The target is a putative transcriptional regulator from Bacillota.

Target sequence: MAINKSLLTGSTTILILKLLDEKNMYGYQMIEELRKKSNNTFELKAGTLYPLLHTLEQKDMLTSYEETVDNARVRKYYSITKKVASI

Starting nanobody, numbered sequentially along the chain: QVQLQESGGGLVQPGGSLRLSCAASGSISDHNVMGWYRQTPGNQRELVATISTRGGTNYADSLKGRFTISRENAENTVYLQMNSLKPEDTAIYYCKYIALRRGGDNPEYWGQGTQVTVSS

Folding the sequences together gives this model.
């Protein structure tokens, strides 16, 4: 199974970027969208997703911003950057 | 420096429709998020809808289906079409603008608000 985690991480990056090309999303929203788009056959864990988001932000492939939704709940949304959109 | 000008609020009967507009001017970023919040007395502002320069939308779950956000990037203007209005939609509606910048400081700007009143 050693090769699958590295390949899966690369595939996960592509999937996240394709989701965010459609619209800005927060982390749980991405998890649910991937679950829906895969007809419940792919489950992305938060422990995998958030380190990946951090890495992509450090590479200037994403930026993030906060929205306060209801009653002071805060969602951190991610957006693809101009660098990604122009590729 | 971004200035926001809301318009389109007013008094409408239950079941009616209104269309809010918000024009952004000043130092407009190529990459931004615009949207609408609303506030009733004694409560925090709550998210209604947002739209990015790329056209992707997000809505508050409770408002899906009745409200539609759209934008015209050439005029830096965002619109909120509100249909099937209910008395509980009565609020001050505020436009919000977030500049999405490299480096992540992402400044936010707010309009002065426009009143929407749904009453017979």
């Amino acid at each position: 199974m050693a090769i699958n985690k590295s390949l899966l991480t690369g595939s996960t990056t592509i999937l996240i970027l394709k989701l965010l090309d459609e619209k800005n999303m927060y982390g749980y929203q991405m998890i649910e969208e991937l679950r829906k788009k895969s007809n419940n056959t792919f489950e992305l864990k938060a422990g995998t997703l958030y380190p990946l988001l951090h890495t992509l932000e450090q590479k200037d492939m994403l930026t993030s911003y906060e929205e306060t939704v209801d009653n002071a709940r805060v969602r951190k949304y991610y957006s693809i950057t101009k660098k990604v959109a122009s590729i | 420096q971004v200035q926001l000008q809301e318009s389109g609020g007013g008094l409408v009967q239950p079941g009616g429709s209104l269309r809010l507009s918000c024009a952004a001017s000043g130092s407009i970023s190529d990459h931004n998020v615009m949207g609408w919040y609303r506030q009733t007395p004694g409560n925090q502002r709550e998210l209604v809808a947002t739209i990015s320069t790329r056209g992707g939308t997000n809505y508050a779950d409770s408002l899906k289906g009745r409200f539609t956000i759209s934008r015209e990037n050439a005029e830096n203007t965002v619109y909120l079409q509100m249909n099937s209005l209910k008395p509980e939609d009565t609020a001050i509606y505020y436009c919000k603008y977030i500049a999405l910048r490299r480096g992540g400081d992402n400044p936010e700007y707010w309009g002065q608000g426009t009143q929407v009143t749904v009453s017979s």

All structures and changes in binding described here are computed, and none has been checked by measurement.

## Step 1: Positions 31, 52 and 105

We begin with His31Asn in the binder's CDR1, Ser52Phe in CDR2 and Asp105Asn in CDR3, and the combination ranks worse. Asn31 keeps the hydrogen bond to target Ser79 and adds one to the Ile80 backbone, while position 105 stays out of contact. Where serine only grazed target Asn24, phenylalanine presses against Asn24, Tyr65 and Tyr77.

The binder shifts, making some new contacts but losing its Lys96 salt bridge to target Glu67. The bulky ring may be responsible, though it is not tested alone. We keep the starting sequence as the working design.

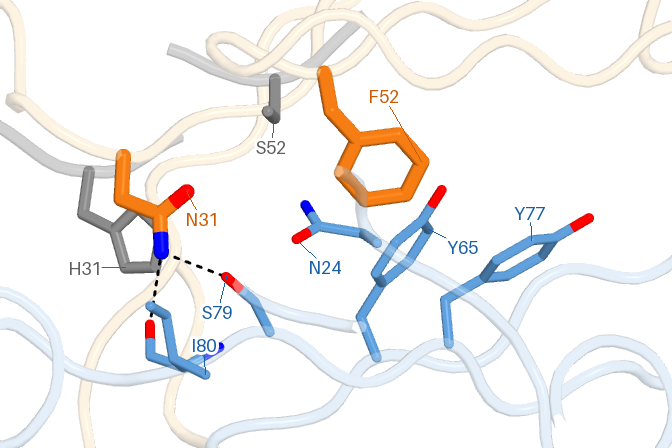
His31Asn and Ser52Phe near target Asn24, Tyr65, Tyr77, Ser79 and Ile80, with old side chains gray, new ones orange and target residues blue. Only one of the repeated predictions is pictured each time, with dashes for its possible hydrogen bonds; the text follows the consensus of the predictions, so the two can differ.

## Step 2: Position 31

Taken by itself, His31Asn gives a better predicted binder. Histidine hydrogen-bonded to Ser79 on a target strand, whereas the smaller asparagine only brushes Thr63, Ser79 and Ile80. The contacts don't explain the gain, but it suggests that the other replacements caused the previous setback. Asn31 joins the working design.

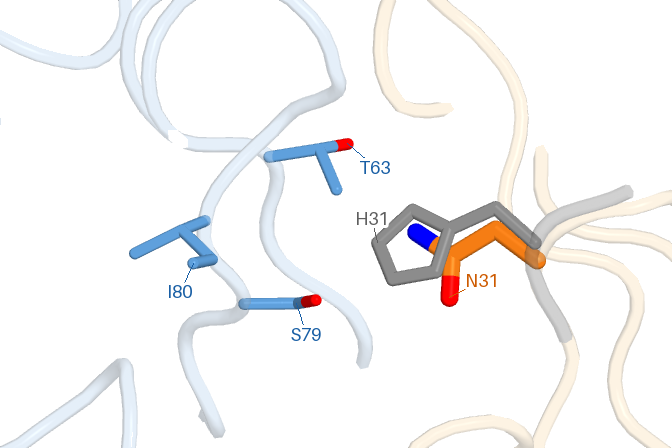
His31Asn beside target Thr63, Ser79 and Ile80.

## Step 3: Positions 52 and 98

Ser52Asn in CDR2, paired with Ile98Leu in CDR3, is computed to be favorable. Asparagine reaches farther than serine and turns a faint contact with the target's loop residue Asn24 into a hydrogen bond. Leucine lies against target Tyr65, as isoleucine did.

The new bond plausibly helps, even though the backbone of binder Thr57 loses one to target Lys23. We cannot divide the credit, and both replacements carry forward.

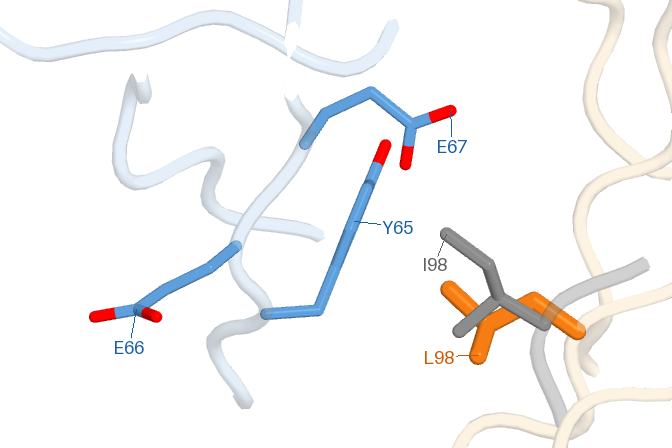
Ile98Leu with target Tyr65, Glu66 and Glu67.

## Step 4: Positions 57, 96, 104 and 106

Next come Thr57Ile in CDR2 and Lys96Arg, Gly104Ala and Asn106Phe in CDR3, which together rank far worse. Position 57 still skims target Lys23, arginine preserves the salt bridge to Glu67, and position 104 remains free.

The clearest change is at 106, where a hydrogen bond to the target's Ser64 backbone gives way to a ring resting on Tyr65. Binder Tyr37 and Leu100 also lose packing, against Glu67 and Thr63 respectively. Giving up a polar anchor on the strand may be costly. The working design stands.

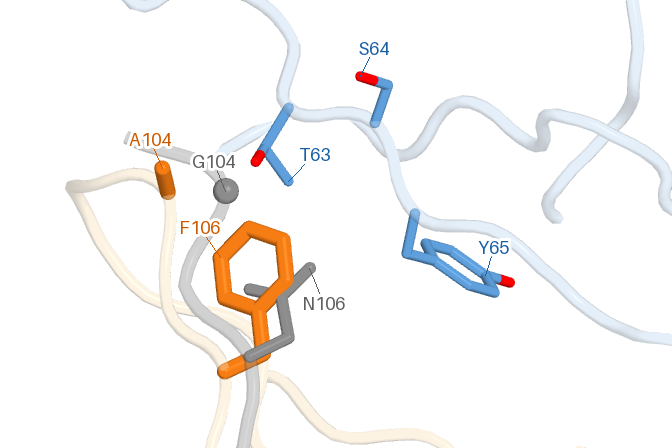
Asn106Phe and Gly104Ala near target Thr63, Ser64 and Tyr65.

## Step 5: Positions 30, 50 and 56

The calculation strongly disfavors Asp30Leu in CDR1 combined with Thr50Ile and Gly56Glu in CDR2. It finds no reliable placement for the binder, so we can reason only from the old contacts. Leucine cannot form the salt bridge Asp30 made with target Lys82. Thr50 was just within reach of target Glu67, and Gly56 of Glu22 and Lys23, where a glutamate might be crowded or repelled by Glu22. We keep none of these.

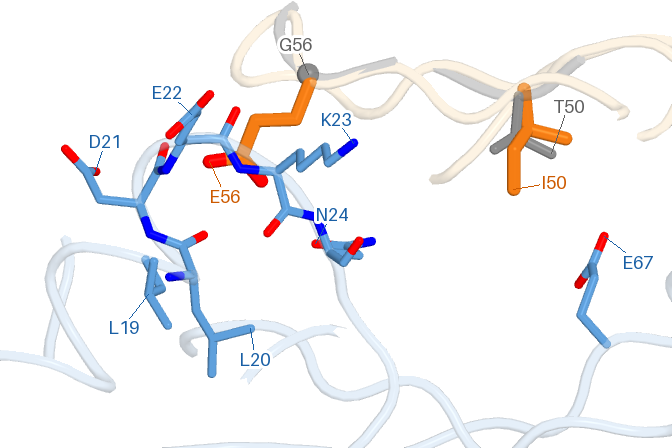
Gly56Glu and Thr50Ile laid onto the earlier pose, near target Glu22, Lys23 and Glu67.

## Step 6: Position 58

A lone CDR2 replacement, Asn58Leu, makes a much poorer predicted binder. Asparagine hydrogen-bonded to target Gln29 and the Asn24 backbone, and leucine trades those bonds for packing against Tyr77. Binder Leu47 gains contact with target Glu67 but loses its backbone bond to Val69, and binder Asp61 comes close to the similarly charged target Asp70. In this setting, the new packing apparently fails to cover the losses, and Asn58 stays.

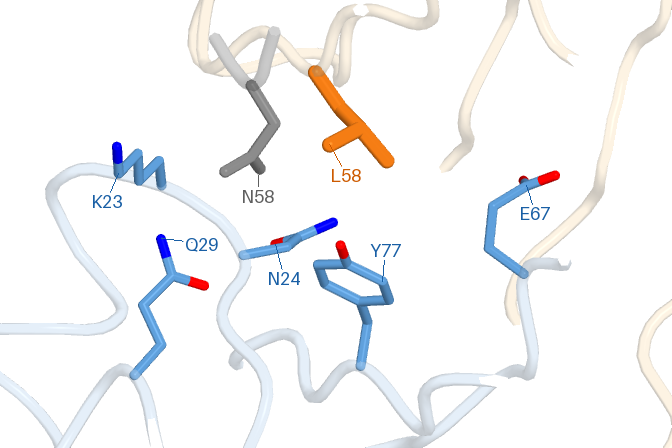
Asn58Leu among target Asn24, Gln29 and Tyr77.

## Step 7: Positions 54, 56, 58 and 101

Now Arg54Trp, Gly56Ala and Asn58Leu in CDR2 come with Arg101Tyr in CDR3, and the set ranks better. Arg54 made a salt bridge with target Asp21 and leaned on Ile80. Tryptophan gives up the bridge, but spreads its broad ring over Ile80, Thr81, Lys82 and Ala85 and hydrogen-bonds to the Ile80 backbone. Ala56 adds a methyl group against target Lys23, while position 101 loses its faint touch on Thr63.

The binder shifts. Leu58 now meets target Val69 as well as Tyr77, and binder Asn31 leaves Ser79 and Ile80 for Thr81 and the Lys82 backbone. So a leucine that was disfavored alone is accommodated in company, perhaps because the new position suits it. All four replacements enter the working design, with none individually credited.

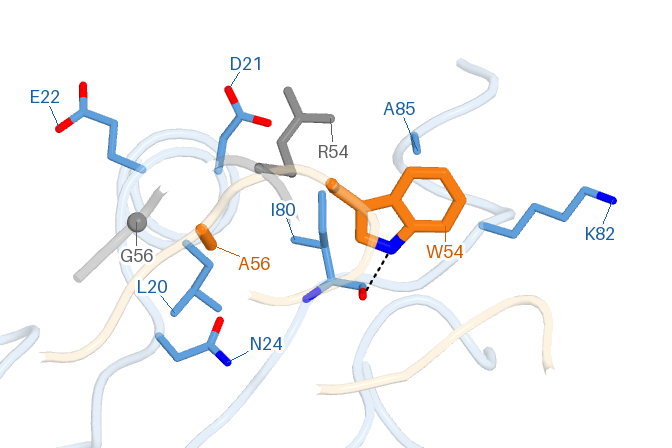
Arg54Trp and Gly56Ala with target Asp21, Glu22, Ile80, Lys82 and Ala85.

## Step 8: Position 58

Staying in CDR2, Leu58Tyr is computed to be highly unfavorable. Leucine sat against target Val69 and Tyr77, but with tyrosine no convincing complex emerges. That space may be too tight for a rigid aromatic ring, and we retain leucine.

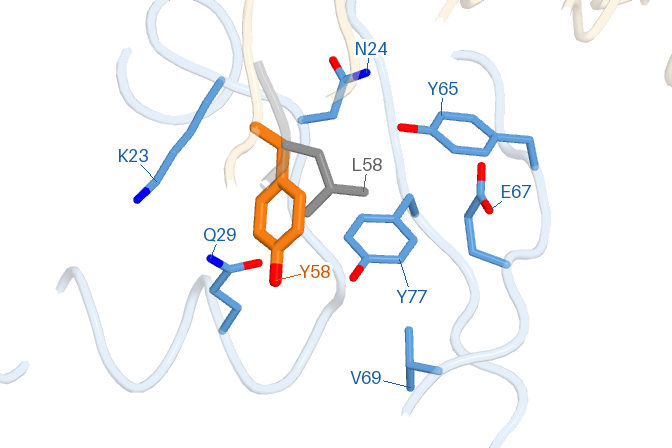
Leu58Tyr near target Asn24, Val69 and Tyr77.

## Step 9: Position 30

With Asp30Gly in CDR1, the design ranks far worse. Aspartate both packed against Lys82 on a target helix and paired with its charge, and glycine does neither. Neighboring Asn31 loses its hold on target Thr81 and Lys82, and binder Leu47 comes away from Val69. The salt bridge seems to secure this edge of the interface, although glycine may also loosen the loop. Asp30 remains.

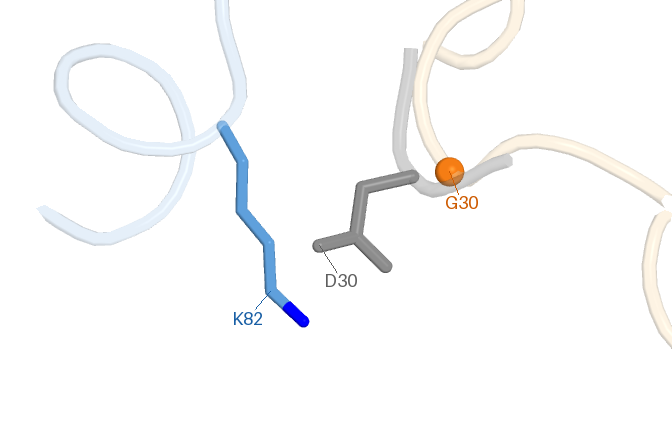
Asp30Gly opposite target Lys82.

## Step 10: Positions 53, 103 and 108

Thr53Ser in CDR2, along with Gly103Ser and Glu108Asp in CDR3, is favored by the calculation. None of these positions holds a steady contact with the target before or after, so the contacts offer no explanation. An effect on loop shape is possible. We carry all three forward.

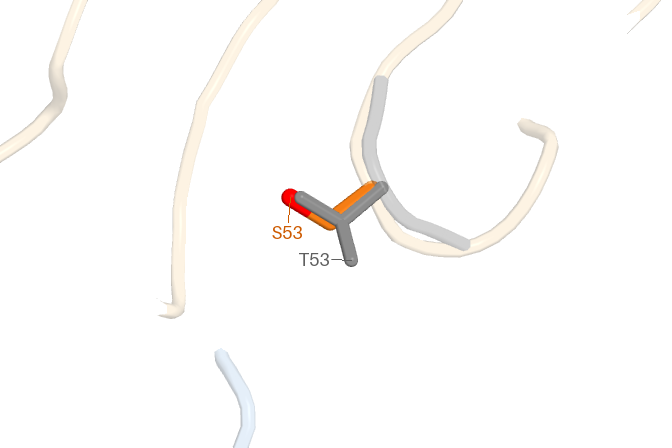
Thr53Ser, with no target residue close enough to be drawn.

## Step 11: Positions 56 and 98

Combining Ala56Val in CDR2 with Leu98Arg in CDR3 yields a far poorer predicted binder. Alanine fitted against target Lys23 and leucine against Tyr65, and the variant cannot be placed with confidence. Branched valine may crowd the target loop, or long, charged arginine may spoil a nonpolar contact. The working design is unchanged.

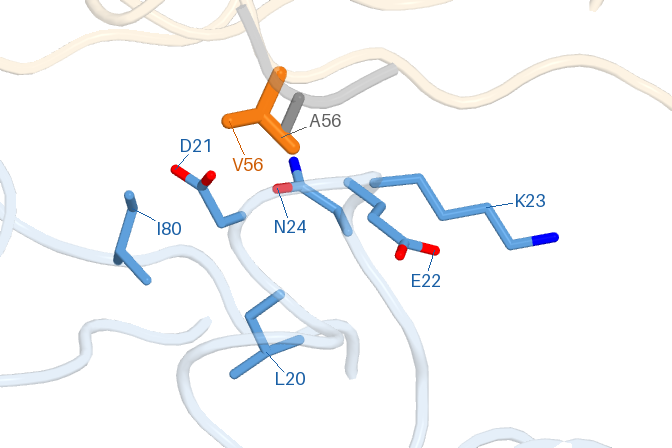
Ala56Val beside target Glu22, Lys23 and Asn24.

## Step 12: Positions 50 and 100

The pair Thr50Ser in CDR2 and Leu100Tyr in CDR3 ranks much worse. Position 50 loses its light contact with target Glu67. Position 100 leaves target Tyr65 and settles on target Tyr50, with the binder in a different pose altogether. That contact is no sign of improvement, and the larger ring may simply not fit the original site. Both replacements are dropped.

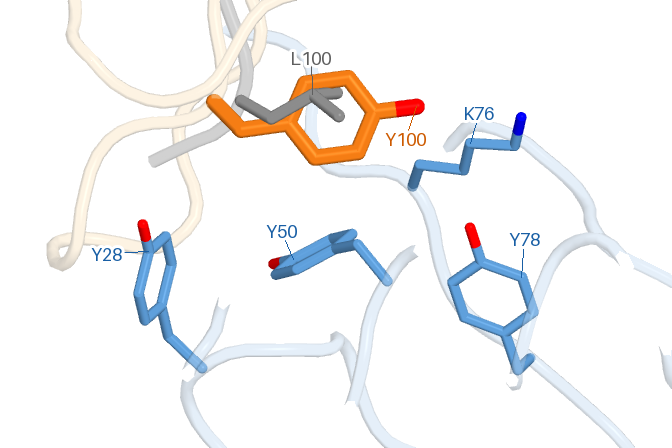
Leu100Tyr with the old binder laid onto the new pose, near target Tyr28, Tyr50, Lys76 and Tyr78.

## Step 13: Positions 52, 58, 98 and 100

Here Asn52Ser and Leu58Phe in CDR2 join Leu98Phe and Leu100Tyr in CDR3, a set the calculation heavily disfavors. No dependable binding arrangement appears. Asn52 had hydrogen-bonded to target Asn24 and Ser79, which serine may be too short to span. The leucines had covered Val69, Tyr77 and Tyr65, where rings could be too bulky. We cannot separate these causes, and we keep the working design.

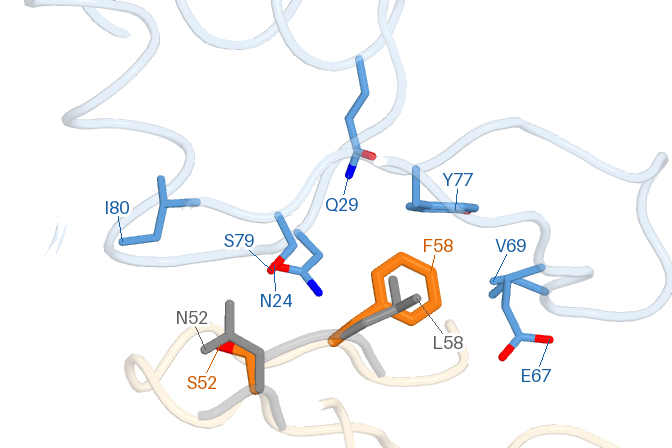
Leu58Phe and Asn52Ser laid onto the earlier pose, near target Asn24, Val69, Tyr77 and Ser79.

## Step 14: Positions 33, 56, 59 and 98

Val33Asp in CDR1, Ala56Val and Tyr59Leu in CDR2, and Leu98Val in CDR3 are together computed to be very unfavorable. The binder's placement is unresolved. Val33 and Leu98 both rested on target Tyr65, so a charge at one and a shorter side chain at the other probably weaken that patch. Valine may again crowd target Lys23, while Tyr59 had only grazed Val69. Nothing is adopted.

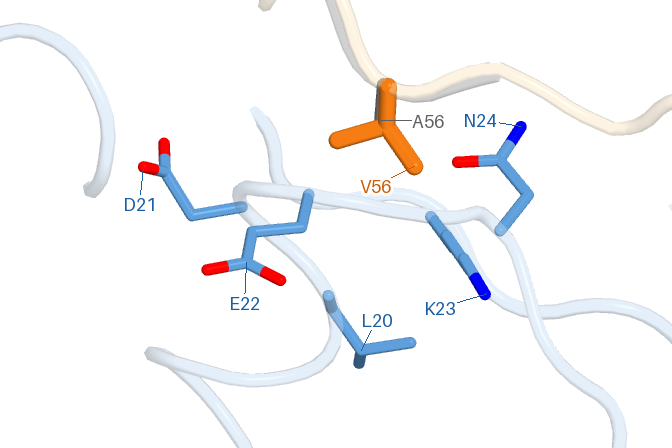
Ala56Val laid onto the earlier pose, beside target Glu22, Lys23 and Asn24.

## Step 15: Positions 56, 98, 100 and 102

With Ala56His in CDR2 and Leu98Val, Leu100Thr and Arg102His in CDR3, we get a much poorer predicted binder. Again there is no trustworthy model of the complex. Histidine needs more room beside target Lys23, and both leucines on Tyr65 become shorter. Arg102 had reached target Asp60 and the Gln58 backbone, perhaps too far for histidine. Any of these could matter, and all are set aside.

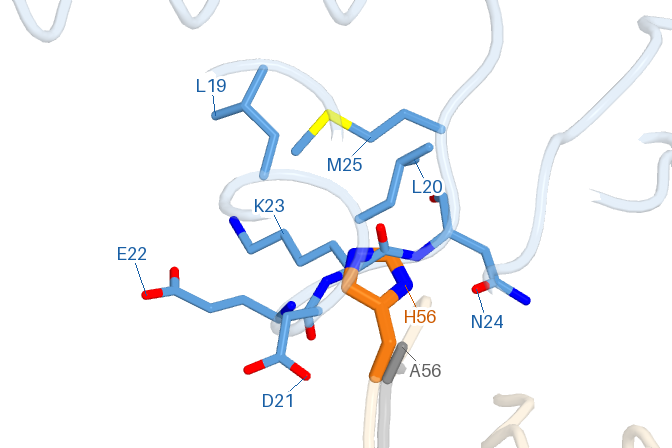
Ala56His laid onto the earlier pose, near target Glu22, Lys23 and Asn24.

## Step 16: Positions 31, 98 and 102

Asn31Arg in CDR1, with Leu98Gln and Arg102Ser in CDR3, ranks far below the working design. The calculation cannot settle on a pose. Arginine brings positive charge to where Asn31 met target Thr81 and Lys82, glutamine puts a polar group by Tyr65, and serine probably falls short of Gln58 and Asp60. These are possible causes only, and we leave the design as it is.

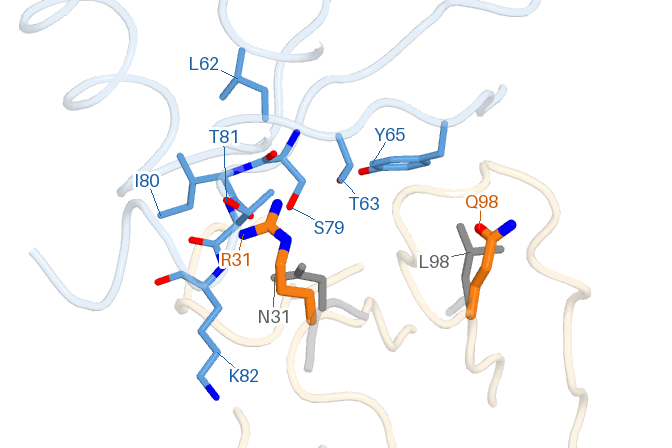
Asn31Arg and Leu98Gln laid onto the earlier pose, near target Tyr65, Thr81 and Lys82.

## Step 17: Position 98

On its own, Leu98Phe in CDR3 is strongly disfavored. We might imagine phenylalanine stacking on target Tyr65 where leucine lay, yet no credible complex forms in the calculation. Being hydrophobic is apparently not enough here, and size and shape seem to matter too. Leu98 stays.

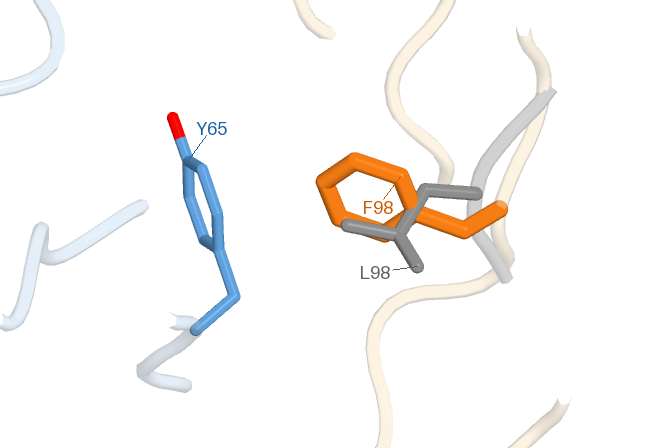
Leu98Phe laid onto the earlier pose, next to target Tyr65.

## Step 18: Position 102

The CDR3 replacement Arg102Lys ranks about the same as the working design. Lysine still lies against target Asp60 but lacks arginine's hydrogen bond to the Gln58 backbone. That bond appears dispensable when a long, positive side chain remains. With no predicted gain, we keep arginine.

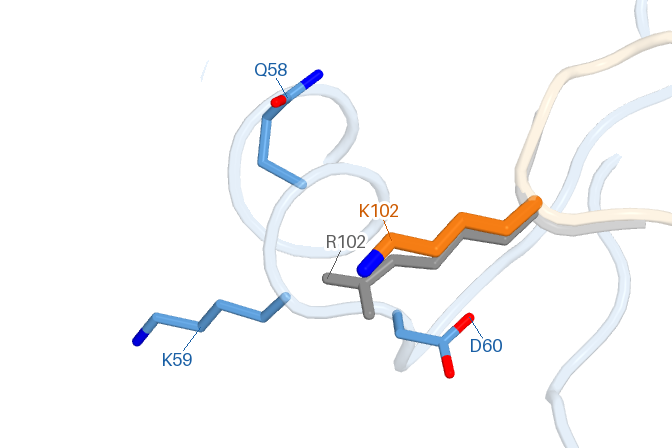
Arg102Lys near target Gln58, Lys59 and Asp60.

## The design and its target

The best design is the one reached in step 10, which ranks far better than the start and has a confidently predicted interface. It carries His31Asn, Ser52Asn, Thr53Ser, Arg54Trp, Gly56Ala, Asn58Leu, Ile98Leu, Arg101Tyr, Gly103Ser and Glu108Asp.

Final sequence: QVQLQESGGGLVQPGGSLRLSCAASGSISDNNVMGWYRQTPGNQRELVATINSWGATLYADSLKGRFTISRENAENTVYLQMNSLKPEDTAIYYCKYLALYRSGDNPDYWGQGTQVTVSS

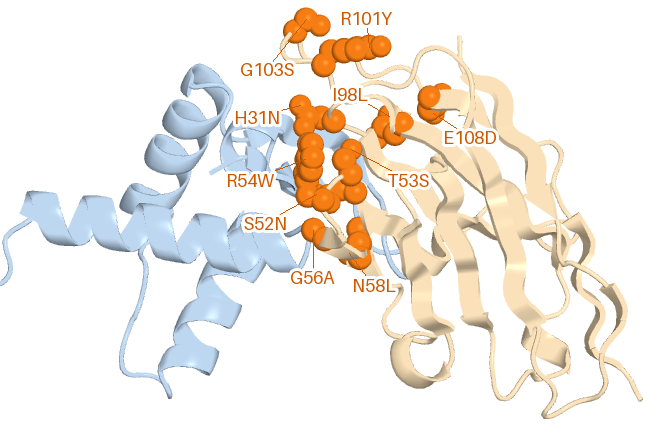
The final complex, with the target pale blue, the binder pale orange and side chains that differ from the start as orange spheres.

So what does this target want? On its strands, the predictions favor aliphatic side chains of moderate size: binder Val33, Leu98 and Leu100 against target Tyr65, and binder Leu58 against Val69 and Tyr77, provided the surrounding loop suits it. The favored place for a large ring is binder position 54, where tryptophan covers target Ile80 through Lys82 and Ala85, accompanied by a small alanine at 56 against Lys23.

Around that packing, the predictions favor well-placed polar groups. Binder Asp30 pairs with target Lys82, Asn31 bonds to the Lys82 backbone, Asn52 to Asn24 and Ser79, Tyr37 to Glu67, and Asn106 to the Ser64 backbone. At binder position 102, either arginine or lysine suits target Asp60.

The clearest things to avoid, as computed for single replacements, are removing Asp30, placing tyrosine at 58 or phenylalanine at 98, and introducing Leu58 without its accompanying changes. More tentatively, since they were tested only in combinations, the predictions disfavor anything larger than alanine at 56, aromatic rings at 52, 100 or 106, and shorter, polar or charged side chains against target Tyr65.